Designing an antibody Fv against ribosomal protein bL12

Our target is the large ribosomal subunit protein bL12 from Streptomyces antibioticus: MALTQDELLAEFEGMTLIQLSEFVKAFEEKFDVTAAAAAPVVVAGGAAGGAAAEAEEEKDEFDVILTGAGDKKIQVIKVVRELTSLGLKEAKDLVDGTPKPVLEKVNKEAADKAAEALKGAGASVEVK

Our starting binder is an antibody Fv: VH: QVQLVQSGAEVQKPGASVKVSCKASGYIFLDGFINWVRQATGQGLEWMGWMNLKFDIAGYAQKFQGRVTLTRNTSISTAYMELTSLRSEDTAVYYCATPRRSSGSPRTALTYWGQGTLVTVSS VL: DIQLTQSPSSLSASVGDSVTITCRASQGVETTLAWYQQRPGKVPEVLIYAASNLQSGVPSRFSGSGSGTDFTLTISSLQPEDVATYYCQKADGFYYTFGQGTRLEIK

Predicted complex (target, then binder):
Amino acid sequence: MALTQDELLAEFEGMTLIQLSEFVKAFEEKFDVTAAAAAPVVVAGGAAGGAAAEAEEEKDEFDVILTGAGDKKIQVIKVVRELTSLGLKEAKDLVDGTPKPVLEKVNKEAADKAAEALKGAGASVEVK
Amino acid sequence: QVQLVQSGAEVQKPGASVKVSCKASGYIFLDGFINWVRQATGQGLEWMGWMNLKFDIAGYAQKFQGRVTLTRNTSISTAYMELTSLRSEDTAVYYCATPRRSSGSPRTALTYWGQGTLVTVSS
Amino acid sequence: DIQLTQSPSSLSASVGDSVTITCRASQGVETTLAWYQQRPGKVPEVLIYAASNLQSGVPSRFSGSGSGTDFTLTISSLQPEDVATYYCQKADGFYYTFGQGTRLEIK
């Protein structure tokens, strides 16, 4: 007894975005595949974040740089999607291409919130 | 379906502040990324900033840094844009807008727009 | 930081014409560029996302192309309802910016 594509899509419409994210994660693990990604699309990375070390006393704009995903790459990808408007493929490419900025030109509070979320998922992060 | 409904028109004096609301429906509010864009009469679109509703994080265009504050009230699914030290040049229609979620290419345009809020700054 | 420059700033064309609007970015933006139509008195509406993808419900006479720094919006077989101002926008989730707009009129 097989569900049609339309019946499956109807079930997914009833799910919250969090439930759907967890389903995609379980699906990828079960079948050892990656959804909708051309994994080697690596774009020239690096925000222009040159060290303006001499002007540190009233820095009011910060970049949040993902420097590594650690052992929990899928969880880091989830947090990157939540911090940005990036889709799954773009978030995966960002995480695969570290070091990469996740946020640019945000205030200290925003940078710290984002860094804590990424570190909580197991990522290595720089705020500069 | 996603719907953004903004507060009504405002008239303010120079030096005052204005706070425009944007009530969202048709999706999970905390998954939203609300952007604010303004348009002076006969002029182009000018991006002001975005807000990540889940983390209470905002980013601002450099031009507006220090004068604009983006906030939200999650219990009523409403985002806010406050602009201070108003000048006559701030007279514009202010829009909230959000990108489509769960699309196959979510590095995408602002798909859903509020109806706009006219803010007039005059003495 | 990234500037988007549209060309031309305005144009006038006849029904049935094919018109092209260009958008040049001051730095490469890959394919993270969108096109909007704003009809007089209306809110902006998405035409094209990710440089070349047609938004659902948009007529197929609209098409987008380009990557990196040079992008085009093409309207084939111009219709009277296409009177609008057209904007390009960088939309990559980090920093958003709009081009200055291109006003299209029908002769």

The site combines a helix and loop around Glu82 to Ser85, a strand from Pro101 to Val106, and a helix bearing Ala110, Lys113, Ala114 and Ala117. Binder residues carry H: or L: for the heavy or light chain, each numbered sequentially, and target residues have no prefix. Every structure and binding effect here is a computer's prediction, not a measurement. We compare each mutant with the template, meaning the best design so far.

We begin with L: phenylalanine 94 to asparagine, in CDR-L3, where the ring rests against Pro101 and Val102. This mutant is more likely to bind, by the model, and becomes the template. L:Asn94 hydrogen-bonds to Ser85, while L:Tyr96 and H:Phe33 lose their contacts with that serine. A small amide probably suits the polar groups of this target loop better than a bulky ring does.

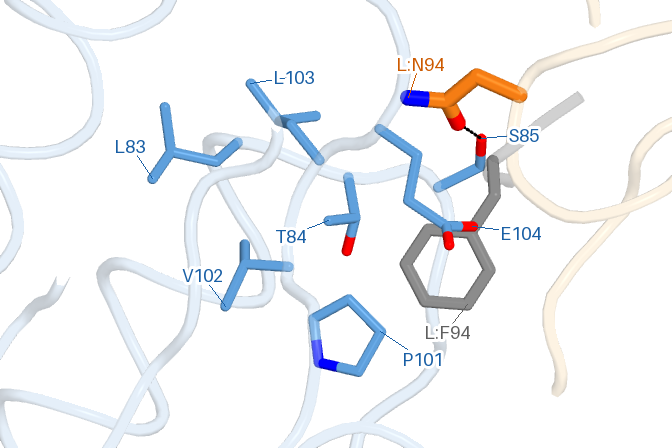
L: phenylalanine 94 to asparagine beside target residues Leu83 to Ser85 and Pro101 to Glu104, with the old side chain gray, the new one orange and the target blue. The close-ups each come from a single predicted structure, whose polar contacts are dashed; some don't hold up in repeat predictions, and the text doesn't count them.

Next comes H: alanine 58 to serine, at a CDR-H2 position that only grazes Val106 and Ala110. The prediction hardly moves, and we keep the alanine. Serine brushes the same residues, so its hydroxyl apparently finds nothing to do.

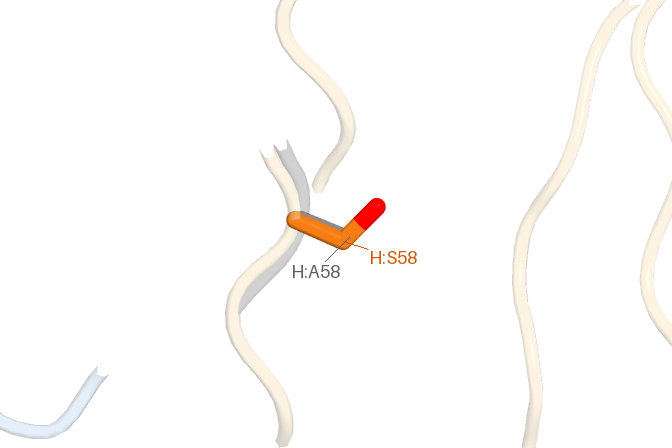
H: alanine 58 to serine, overlaid on the mutant's pose, with no target residue near enough to draw.

In the same loop we try H: phenylalanine 55 to valine. The phenylalanine lies against Glu82, Leu83 and Ala117, spanning two helices. The result is a large predicted loss, and the template stands. The model cannot place this mutant reliably, so we have no new contacts to read. Valine is also hydrophobic, but it is presumably too short to cover that surface.

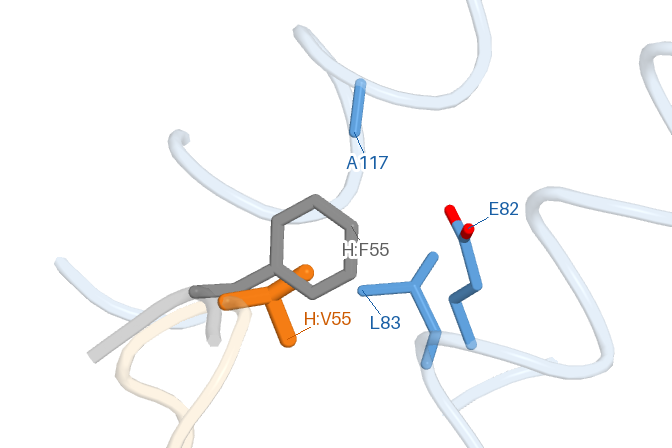
H: phenylalanine 55 to valine, overlaid on the template's pose, with Glu82, Leu83 and Ala117.

Now take that same ring and change H: phenylalanine 55 to tyrosine. We get a predicted gain, and carry it forward. H:Tyr55 preserves the packing and adds a hydrogen bond to Glu82, although H:Asn52 loses its bond to the Leu83 backbone. Together, the valine and tyrosine results suggest that this position needs the reach of a ring and can use a polar tip.

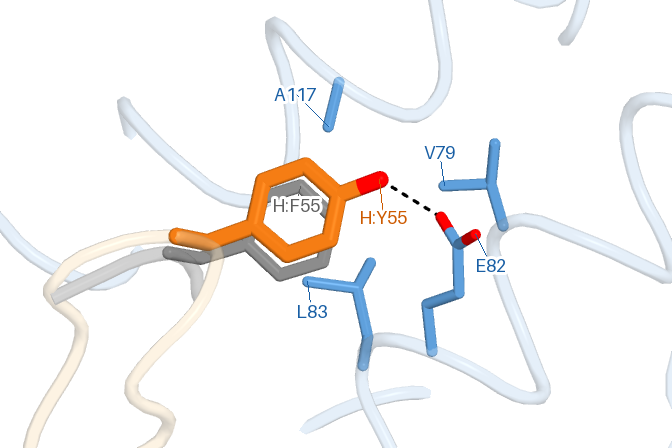
H: phenylalanine 55 to tyrosine, with Val79, Glu82, Leu83 and Ala117.

Moving to CDR-H3, we change H: glycine 104 to asparagine. The glycine just skims Arg81, Gly87 and Leu88. By the model, binding is about as likely as before, so glycine stays. The asparagine remains at the fringe, near Gly87 and Leu88, and H:Pro106 comes away from Leu86.

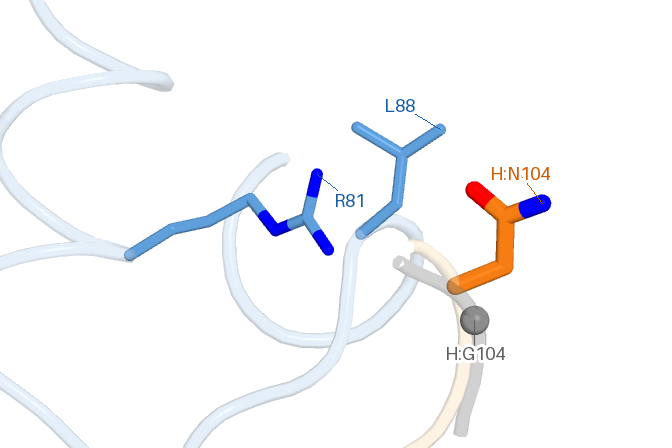
H: glycine 104 to asparagine, overlaid on the mutant's pose, with Arg81 and Leu88.

At the same spot, near Arg81, we try H: glycine 104 to aspartate. Again there is no real predicted change, and the template is kept. No salt bridge to Arg81 appears, the aspartate only brushes Leu88, and H:Pro106 again leaves Leu86. The position seems too peripheral for a charge to help.

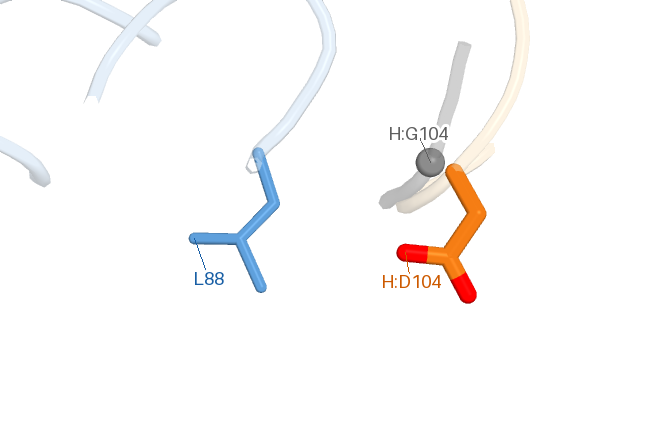
H: glycine 104 to aspartate, overlaid on the mutant's pose, with Leu88.

Back in CDR-L3, we pair L: glycine 93 to leucine with L: tyrosine 95 to arginine. The glycine has no stable contact, while the tyrosine hydrogen-bonds to the backbone of Glu104 and Lys105. The double mutant is more likely to bind, by the model, and takes over as template.

L:Leu93 now covers Pro101, Val102 and Glu104, and L:Arg95 lies along Glu104 and Lys105. There are possible costs: the arginine sits near the positive Lys105, L:Asp92 comes near the negative Glu104, and H:Pro106 loses Leu86. Leucine plausibly buries the nonpolar patch that L:Phe94 once touched, but we cannot divide the credit between the two mutations.

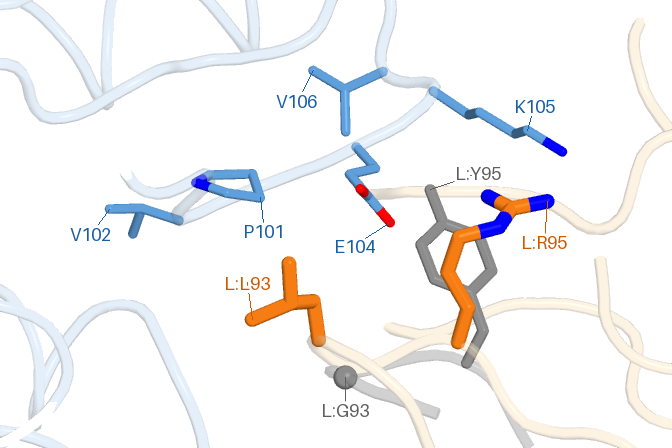
L: glycine 93 to leucine and L: tyrosine 95 to arginine, with Pro101, Val102, Glu104, Lys105 and Val106.

On this template we revisit H: glycine 104 to aspartate, where the glycine now grazes only Gly87. The prediction stays level, and we leave the mutation behind. The aspartate makes no lasting contact, which again fits a position outside the core of the interface.

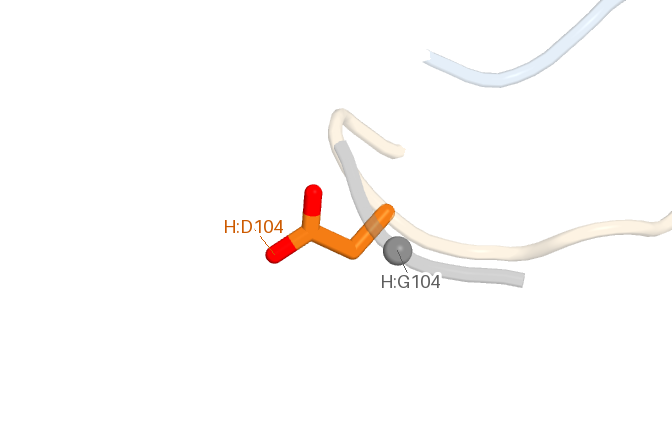
H: glycine 104 to aspartate, with no target residue within drawing range.

In CDR-L1 we change L: threonine 31 to lysine. The threonine has no consistent partner on the target. We see neither a predicted gain nor a loss, so threonine remains. Lysine finds no partner either, and although the pose shifts, the contacts do not tell us why.

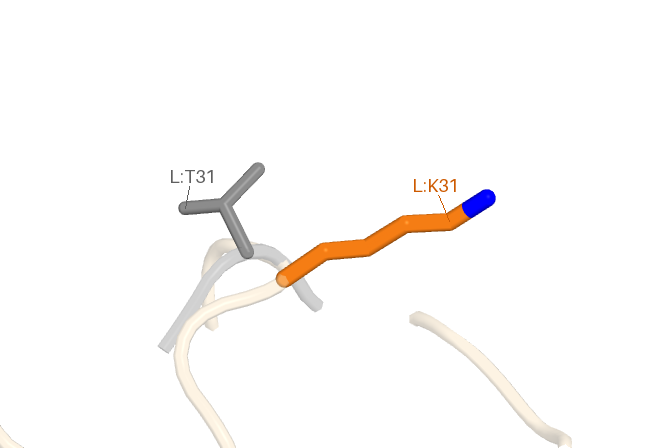
L: threonine 31 to lysine, overlaid on the mutant's pose, with no target residue close enough to show.

Then comes H: arginine 107 to proline, in CDR-H3, where the arginine makes only glancing contact with Ser85. The model finds this mutant about as likely to bind as the template, which we retain. Proline does settle against Ser85 and Leu86. Perhaps that packing is too modest to matter, or is offset by the constraint proline puts on the loop.

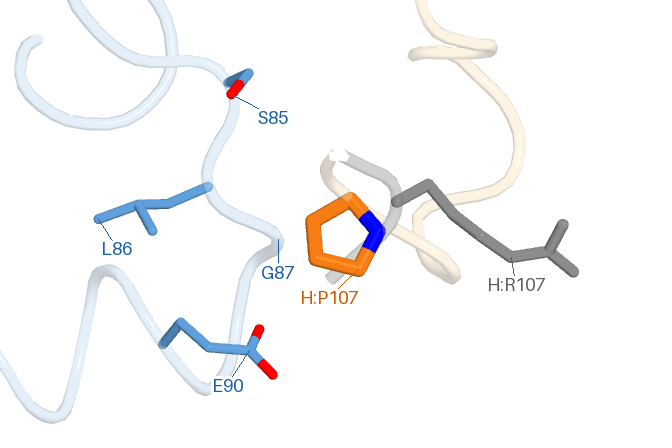
H: arginine 107 to proline, overlaid on the mutant's pose, with Ser85, Leu86, Gly87 and Glu90.

We turn to L: alanine 91 to histidine, at a CDR-L3 position with no regular target contact. Predicted binding is essentially unchanged, and alanine stays. Histidine reaches Ser85 with a hydrogen bond, and the pose moves. A new hydrogen bond need not be a net benefit, since both partners must give up water to form it.

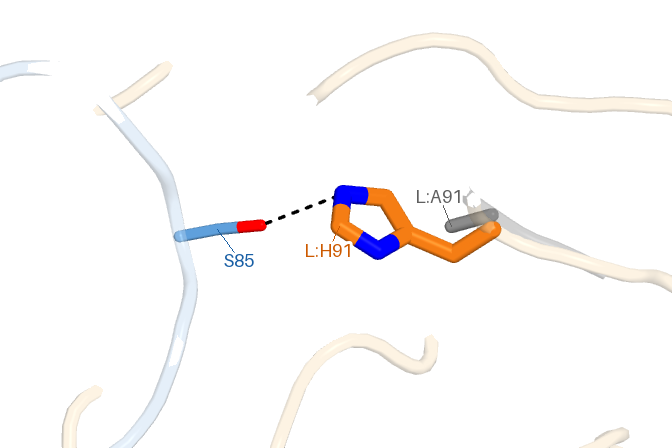
L: alanine 91 to histidine, overlaid on the mutant's pose, with Ser85.

Now we combine H: isoleucine 57 to alanine with L: arginine 95 to serine. The isoleucine nestles against Ala110, Lys113 and Ala114, and the arginine against Glu104 and Lys105. This mutant is far less likely to bind, by the model, and we discard it. No trustworthy pose emerges. Both mutations shorten side chains that touch the target, so lost packing is the likely cause, though either or both could be responsible.

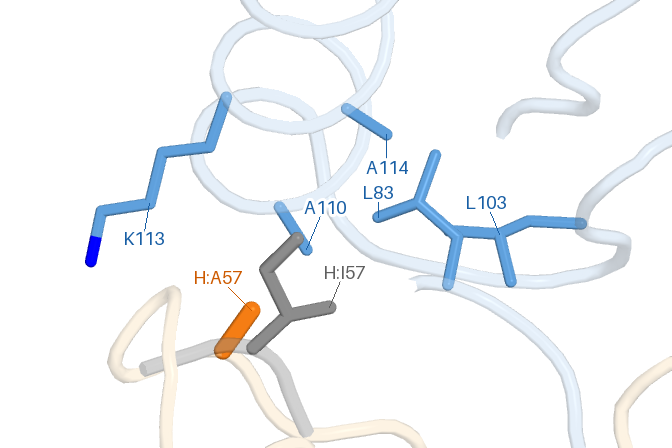
H: isoleucine 57 to alanine, overlaid on the template's pose, with Leu83, Leu103, Ala110, Lys113 and Ala114.

Another pair joins H: asparagine 52 to leucine with L: aspartate 92 to glutamate. The asparagine hydrogen-bonds to the Glu82 backbone, and the aspartate sits near the like-charged Glu104. The prediction comes out roughly even, and we adopt neither. H:Leu52 trades the hydrogen bond for packing on Leu83, and L:Glu92 stays clear of the target. H:Trp50 picks up Val106, but H:Phe33 loses Leu83 and Thr84, and L:Arg95 loses Glu104. These changes may simply cancel.

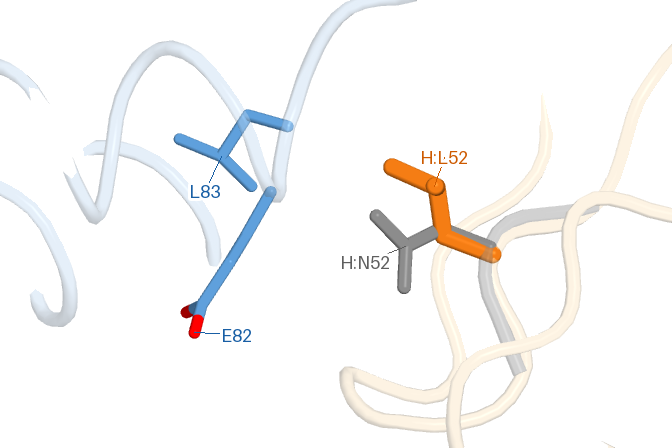
H: asparagine 52 to leucine, overlaid on the mutant's pose, with Glu82 and Leu83.

In CDR-H1 we try H: phenylalanine 33 to arginine, replacing a ring that sits on Leu83 and Thr84. This brings a predicted loss, so phenylalanine stays. The arginine hydrogen-bonds to the backbone of Arg81, Glu82 and Thr84 and still touches Thr84. H:Gly104 also gains a backbone bond with Leu88, and L:Leu93 bonds to Ser85. However, the position no longer covers Leu83, and L:Asn94 loses its bond to the Leu83 backbone. The new polar contacts probably fail to repay those losses and the cost of burying a charge.

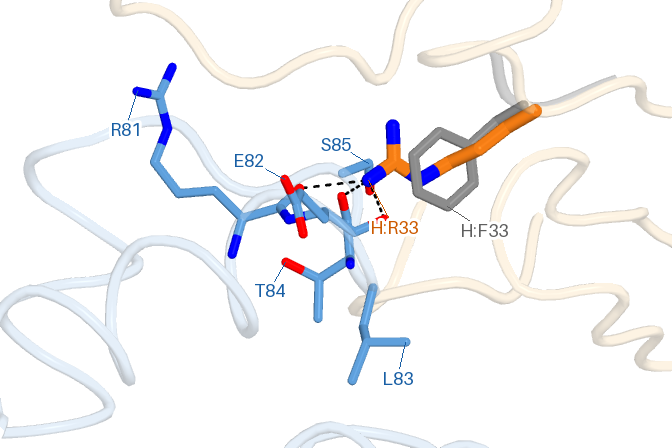
H: phenylalanine 33 to arginine, with target residues Arg81 to Ser85.

The best design overall therefore carries H:Tyr55, L:Leu93, L:Asn94 and L:Arg95. It shows a large predicted gain over the start, and the model is confident about its interface.

Here is its sequence: VH: QVQLVQSGAEVQKPGASVKVSCKASGYIFLDGFINWVRQATGQGLEWMGWMNLKYDIAGYAQKFQGRVTLTRNTSISTAYMELTSLRSEDTAVYYCATPRRSSGSPRTALTYWGQGTLVTVSS VL: DIQLTQSPSSLSASVGDSVTITCRASQGVETTLAWYQQRPGKVPEVLIYAASNLQSGVPSRFSGSGSGTDFTLTISSLQPEDVATYYCQKADLNRYTFGQGTRLEIK

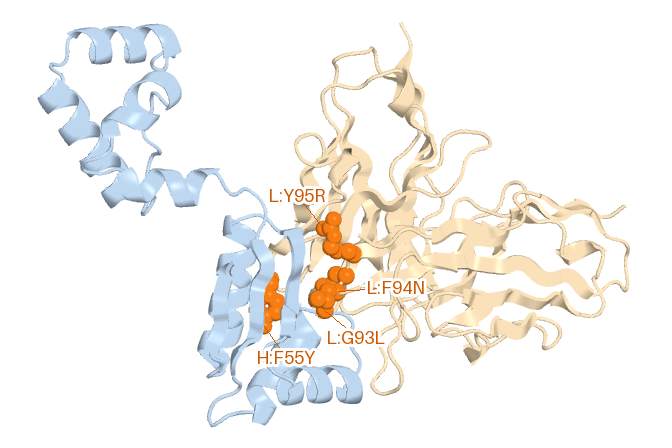
The whole final complex, with the target pale blue, the binder pale orange and the side chains that differ from the start as orange spheres.

So what does this target want? The predictions favor aromatic cover over Leu83, from phenylalanine at H:33 and a ring at H:55, preferably tyrosine, which also bonds to Glu82. The rest of CDR-H2 supplies contacts present from the start: H:Trp50 on Leu103, H:Ile57 against the Ala110 to Ala114 stretch, and salt bridges from H:Lys54 to Glu82 and H:Asp56 to Lys113.

On the light chain, the predictions favor a small amide at L:94, which in the best design bonds to the Leu83 backbone and Ser85. They also favor leucine at L:93 and arginine at L:95, as a pair, along the Pro101 to Lys105 strand, where L:Asp1 adds a salt bridge to Lys105. They argue against shrinking H:55, shortening H:57 and L:95 together, or putting arginine at H:33, and they offer little for adding polar groups at fringe positions such as H:58, H:104 and L:31.